Interviewer: The target is the T9SS type A sorting domain-containing protein from Arachidicoccus ginsenosidivorans: MIQLKAISSIFSIKAYPNPAHDFVNLHLNGVSSPKGKVFIIDLSGKVIKTQVITATDTKIDMAGLATGVYLLKYADGVHDARFRIIKK

The starting nanobody, numbered sequentially like the target, is: QVQLVESGGGLVQAGGSLRLSCAASRSTLGGYLIGWYRQAPGKQRELVADIINEENIDYADSVKGRFTIARDNAKNTAYLQMNSLKPEDTAVYYCNAFLLRLDNSNLWGQGTQVTVSS

Designer: All structures and outcomes here are computed predictions, untested by experiment.

Interviewer: The first step swaps the binder's Asn56 to Tyr, in CDR2, where it touches the target's Val47. I need something at least as good as the starting design. Does this clear that bar?

Designer: Yes, it is predicted to surpass it, and the swap stays. The tyrosine keeps that contact, reaches the target's Phe39 and Ile41, and hydrogen-bonds to Lys73. Its ring probably covers a hydrophobic patch that asparagine leaves open.

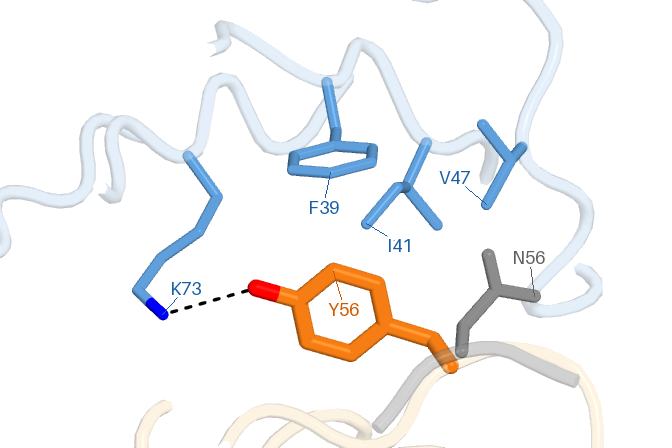
Asn56 to Tyr, with the old side chain gray, the new one orange, and the target's Phe39, Ile41, Val47 and Lys73 blue. In every panel, a dashed line is a polar contact in that particular model; the discussion ignores those that don't recur across predictions.

Interviewer: The binder's Asn104, in CDR3, only grazes the target's Arg84. Does Asn104 to Glu gain or lose affinity?

Designer: Neither; predicted affinity is about unchanged, so Asn104 stays. Nearby binder residues add contacts, but glutamate still only grazes the arginine, apparently too loosely for its charge to help.

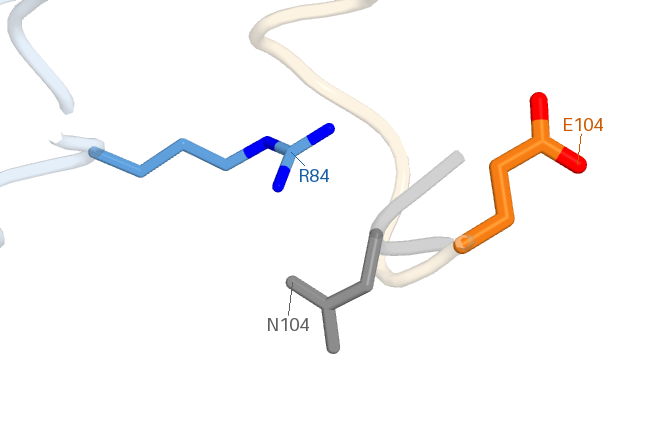
Asn104 to Glu, beside the target's Arg84.

Interviewer: True or false: Asn104 to Asp, at that same glancing contact, would outperform the best design so far.

Designer: False, the two are predicted to tie, and the swap is dropped. The binder's Leu102 gains a backbone hydrogen bond to the target's Arg84, but this shorter acid also forms no salt bridge.

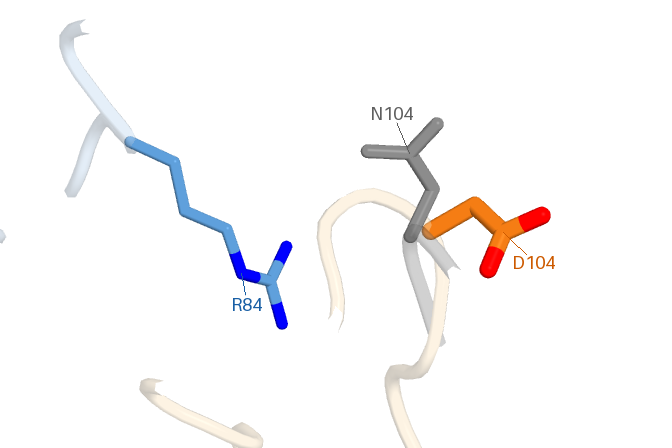
Asn104 to Asp, beside the target's Arg84.

Interviewer: The binder's Leu33, in CDR1, rests against the target's Leu71. With Leu33 to Tyr, does it hold on any differently?

Designer: Yes, its predicted hold is far weaker, so Leu33 stays. Tyrosine leaves the target's Leu71 and lies against Arg82. The larger ring probably fits poorly where the leucines meet.

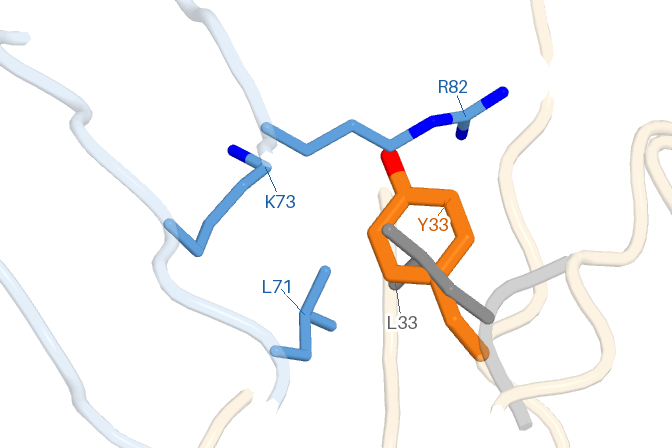
Leu33 to Tyr, with the target's Leu71, Lys73 and Arg82.

Interviewer: In CDR3, the binder's Leu100 contacts the target's Leu43 and Leu71. Is Leu100 to Met tolerated without loss of affinity?

Designer: Yes, with predicted affinity about unchanged, though it is not adopted. Methionine touches the same leucines, so one medium-sized hydrophobic side chain seems to stand in for another.

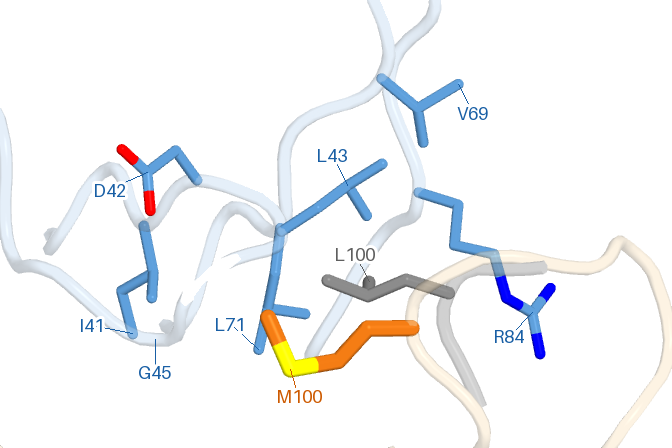
Leu100 to Met, with target residues including Leu43, Val69 and Leu71.

Interviewer: The binder's Phe98, in CDR3, lies against the target's Leu71, Arg82, Phe83 and Arg84. Is Phe98 to Glu at least as good as the best design so far?

Designer: Yes, it matches it in the predictions, but Phe98 stays. Glutamate forms salt bridges with the target's Arg82 and Arg84 while giving up Leu71 and Phe83. Charge pairing plausibly makes up for the lost packing.

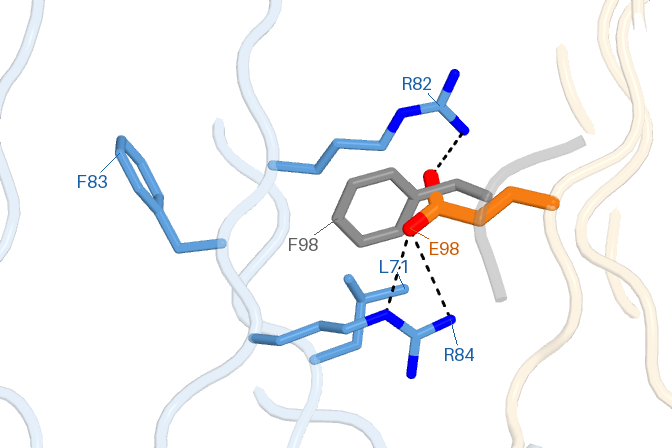
Phe98 to Glu, with the target's Leu71, Arg82, Phe83 and Arg84.

Interviewer: Back at the binder's contact with the target's Leu71, tell me whether Leu33 to Pro gains or loses affinity.

Designer: It loses predicted affinity and is set aside. Proline still touches Leu71, but the binder's Tyr56 slips off the target's Ile41. Proline's constrained backbone may shift the neighboring loops.

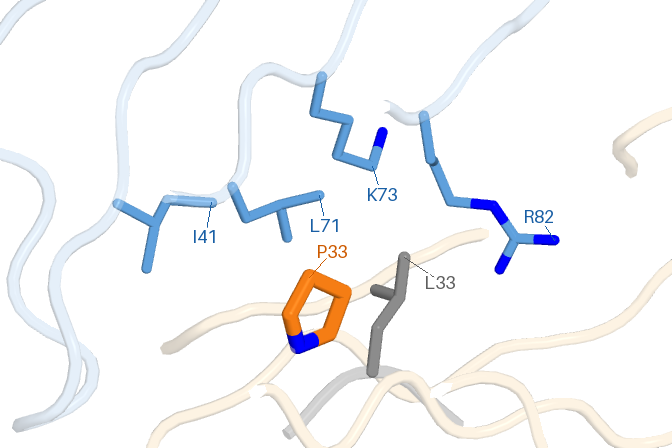
Leu33 to Pro, with the target's Ile41, Leu71, Lys73 and Arg82.

Interviewer: The binder's Arg101, in CDR3, just brushes the target's Arg84. True or false: Arg101 to Ile would bind better than the best design so far.

Designer: False, a tie is predicted, and Arg101 remains. Isoleucine only skims the target's Leu43 and Arg84, suggesting that neither side chain contributes much in this design.

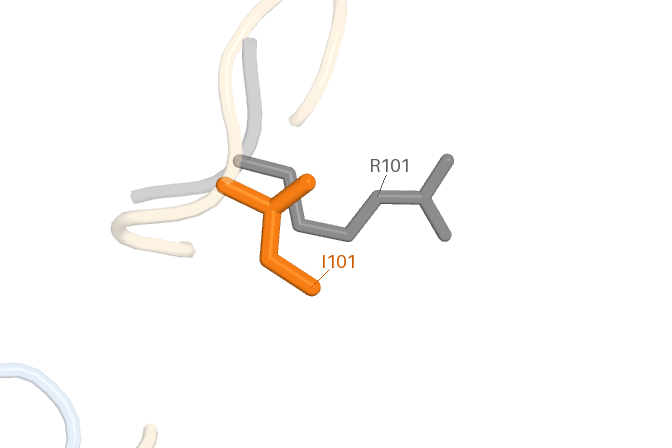
Arg101 to Ile, with no target residue close enough to be drawn.

Interviewer: The binder's Asp50, in CDR2, forms a salt bridge with the target's Lys73 but sits near the like charge of its Asp80. Does Asp50 to Trp change the hold?

Designer: Yes, the modelled hold weakens greatly, so Asp50 stays. Tryptophan meets the target's Phe39, Lys73 and Ala75, but the lysine loses its salt bridges to the binder's Asp50 and Asp58. Added bulk seems a poor substitute for that charge pairing.

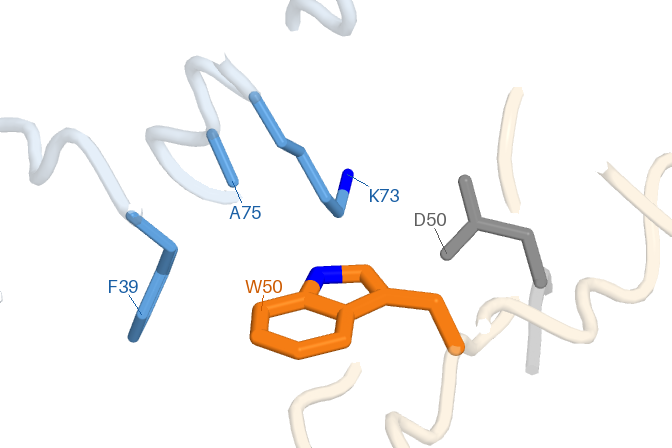
Asp50 to Trp, with the target's Phe39, Lys73 and Ala75.

Interviewer: The binder's Asn106, in CDR3, hydrogen-bonds to the target's Arg82. Is Asn106 to Asp tolerated without loss of affinity?

Designer: Yes, predicted affinity even improves, and it is carried forward with Tyr56. Aspartate forms salt bridges with the target's Arg82 and Arg84. It likely helps by placing a negative charge at this positive patch with almost no change in shape.

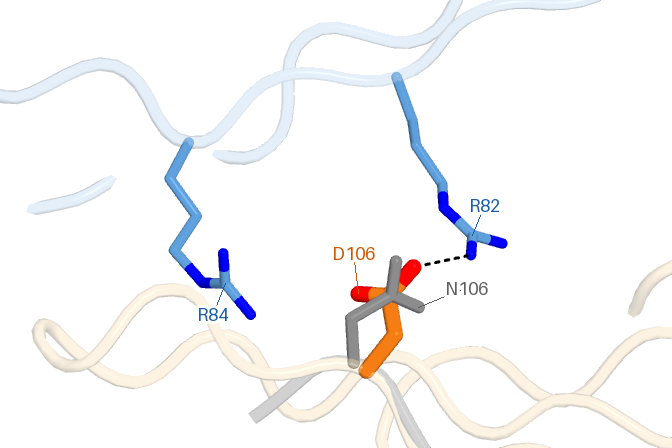
Asn106 to Asp, with the target's Arg82 and Arg84.

Interviewer: The binder's Leu100 now touches the target's Leu43, Val69, Leu71 and Arg84. Does Leu100 to Trp clear the bar set by the best design so far?

Designer: Yes, it is predicted to surpass it, and the swap is kept. Tryptophan spreads over the target's Ile41, Asp42, Leu43, Val69, Tyr70 and Leu71, with a backbone hydrogen bond to Arg84. The binder's Arg101 also hydrogen-bonds to the backbone of the target's Leu43. The broad ring probably covers this largely hydrophobic surface more fully.

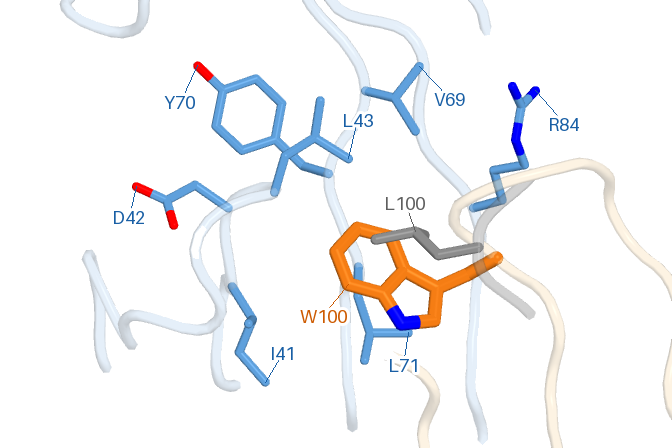
Leu100 to Trp, with target residues including Ile41, Leu43, Val69, Tyr70 and Leu71.

Interviewer: The binder's Asp50 still pairs with the target's Lys73, near Asp80. Does Asp50 to Met gain or lose affinity?

Designer: It loses a great deal of predicted affinity and is discarded. Methionine touches both target residues but cannot form a salt bridge. Losing that bond apparently outweighs any relief from the neighboring negative charge.

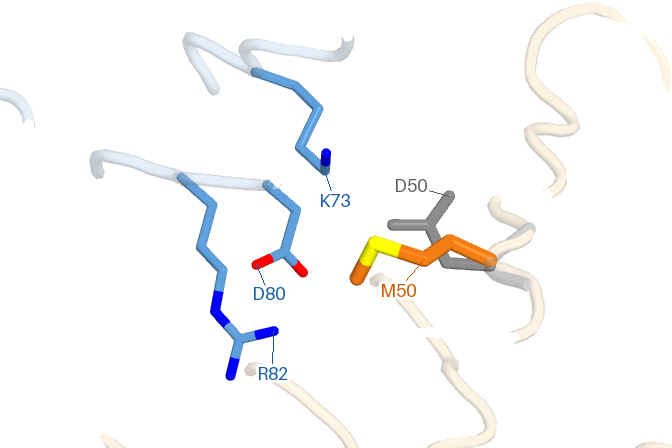
Asp50 to Met, with the target's Lys73, Asp80 and Arg82.

Interviewer: The binder's Trp100 covers the target from Ile41 to Leu43 and from Val69 to Leu71. True or false: Trp100 to Phe would outperform the best design so far.

Designer: False, it is expected to underperform, so Trp100 stays. Phenylalanine keeps the target's Leu43 and Leu71 and the backbone bond to Arg84, but loses the rest of the patch. The smaller ring seems to lack the reach.

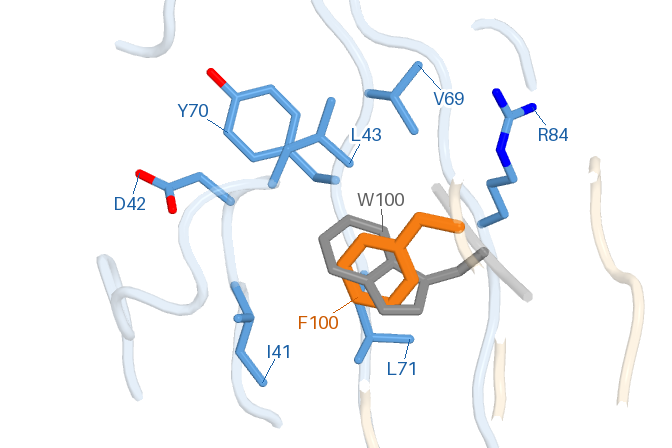
Trp100 to Phe, with target residues including Ile41, Leu43, Val69, Leu71 and Arg84.

Interviewer: The binder's Asn104 still hardly reaches the target's Arg84. If we swap Asn104 to Phe, does it hold on any differently?

Designer: Yes, it loses much of its predicted hold, and Asn104 remains. The ring settles against the target's Phe83 and Arg84, but the binder's framework Tyr37 loses its hydrogen bonds to the target's Asp80 and Arg82. Accommodating the ring may pull the interface out of position.

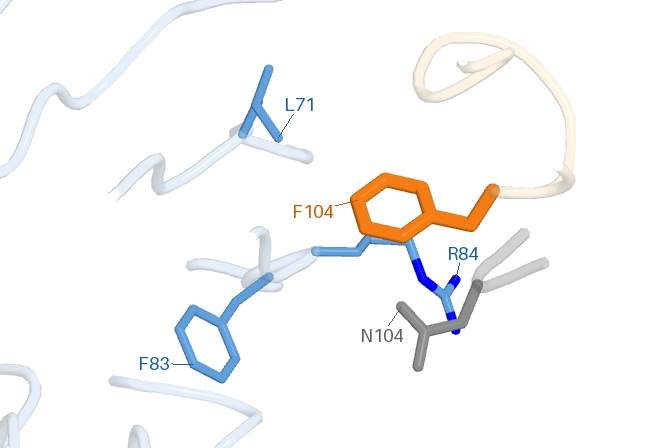
Asn104 to Phe, with the target's Leu71, Phe83 and Arg84.

Interviewer: Next door, the binder's Asp103 also has only a faint contact with the target's Arg84. Is Asp103 to Asn tolerated?

Designer: Yes, with computed affinity about the same, so the best design so far stands. Asparagine is just as peripheral, which suggests that this charge matters little.

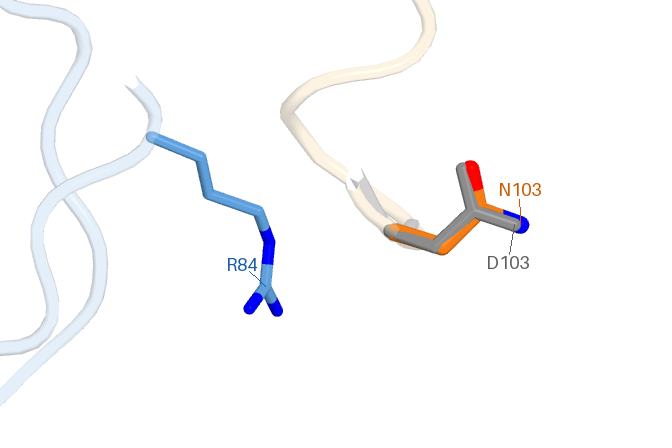
Asp103 to Asn, beside the target's Arg84.

Interviewer: Asp50 to Gly changes the binder residue paired with the target's Lys73. Does it at least match the best design so far?

Designer: No, it is predicted to fall short and is not kept. Glycine makes no lasting target contact, although the binder's Asp58 picks up a salt bridge to the lysine. That partial replacement may explain why the loss is milder than with tryptophan or methionine.

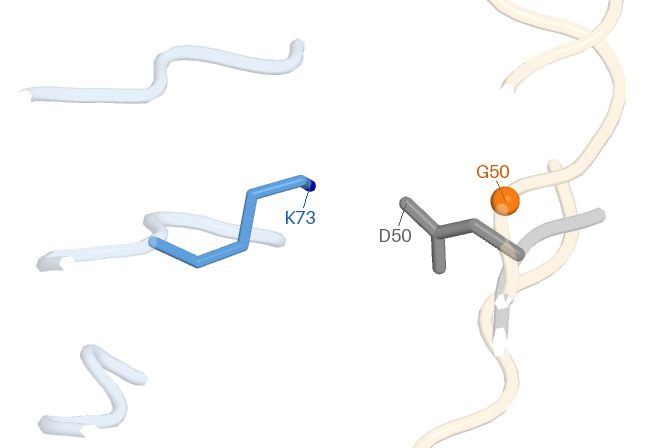
Asp50 to Gly, beside the target's Lys73.

Interviewer: The binder's Phe98 now sits against the target's Leu71, Arg82 and Phe83. Does Phe98 to Ser gain or lose affinity?

Designer: It loses predicted affinity, so Phe98 stays. Of those contacts, serine keeps only Arg82. The likely difference from glutamate, tried in an earlier design, is that serine gives up packing with no salt bridges in return.

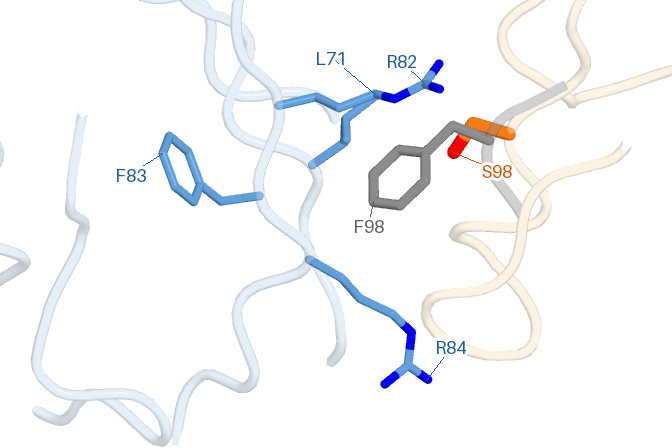
Phe98 to Ser, with the target's Leu71, Arg82, Phe83 and Arg84.

Interviewer: Take the binder's Trp100 again, on the patch around the target's Leu43 and Leu71. True or false: Trp100 to Ser would outperform the best design so far.

Designer: False, it is predicted to underperform by a wide margin, and Trp100 is retained. Serine only brushes the target's Leu43, Val69 and Arg84, and the binder's Arg101 loses its hydrogen bond. A small polar side chain probably leaves the hydrophobic patch uncovered.

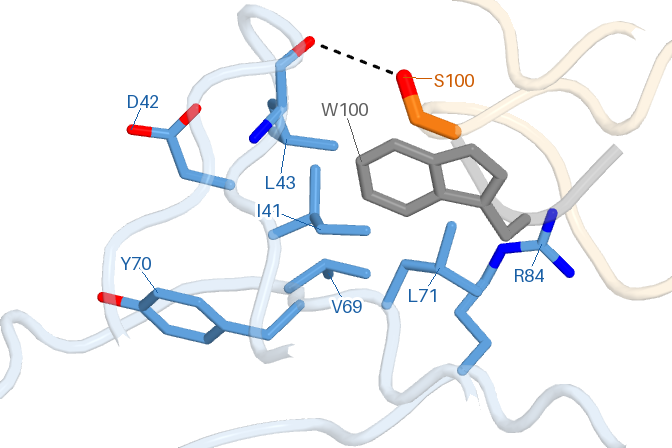
Trp100 to Ser, with target residues including Leu43, Val69, Leu71 and Arg84.

Interviewer: Which design is best overall?

Designer: The one combining Asn56 to Tyr, Asn106 to Asp and Leu100 to Trp, predicted to bind far better than the start: QVQLVESGGGLVQAGGSLRLSCAASRSTLGGYLIGWYRQAPGKQRELVADIINEEYIDYADSVKGRFTIARDNAKNTAYLQMNSLKPEDTAVYYCNAFLWRLDNSDLWGQGTQVTVSS

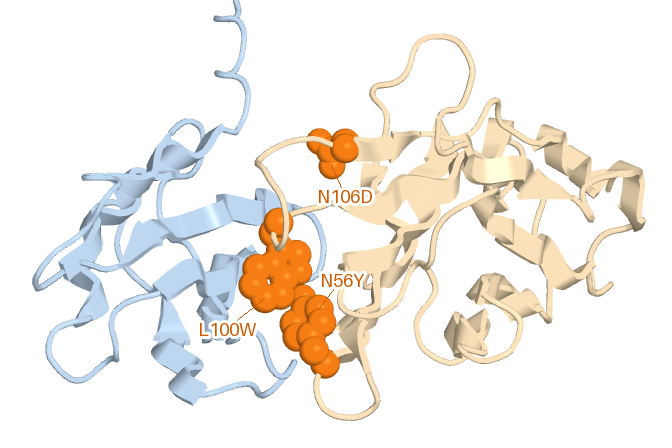
The final complex, with the target pale blue, the binder pale orange, and the binder's Tyr56, Trp100 and Asp106 side chains as orange spheres.

Interviewer: What does this target want from a binder?

Designer: The predictions favor large aromatics on its hydrophobic patches: the binder's Tyr56 over the target's Phe39, Ile41 and Val47, and the binder's Trp100 across the target's Leu43, Val69 and Leu71. They also favor well-placed acids, with the binder's Asp50 meeting the target's Lys73 and its Asp106 meeting the target's Arg82. Leucine suits binder position 33, and position 98 appears to need either phenylalanine's packing or a compensating negative charge.

They disfavor uncharged replacements at binder position 50, smaller residues in place of Trp100, serine at 98, tyrosine or proline at 33, and phenylalanine at 104. The charge changes tried at 101, 103 and 104 make little predicted difference, so charge seems to count where it can reach a partner.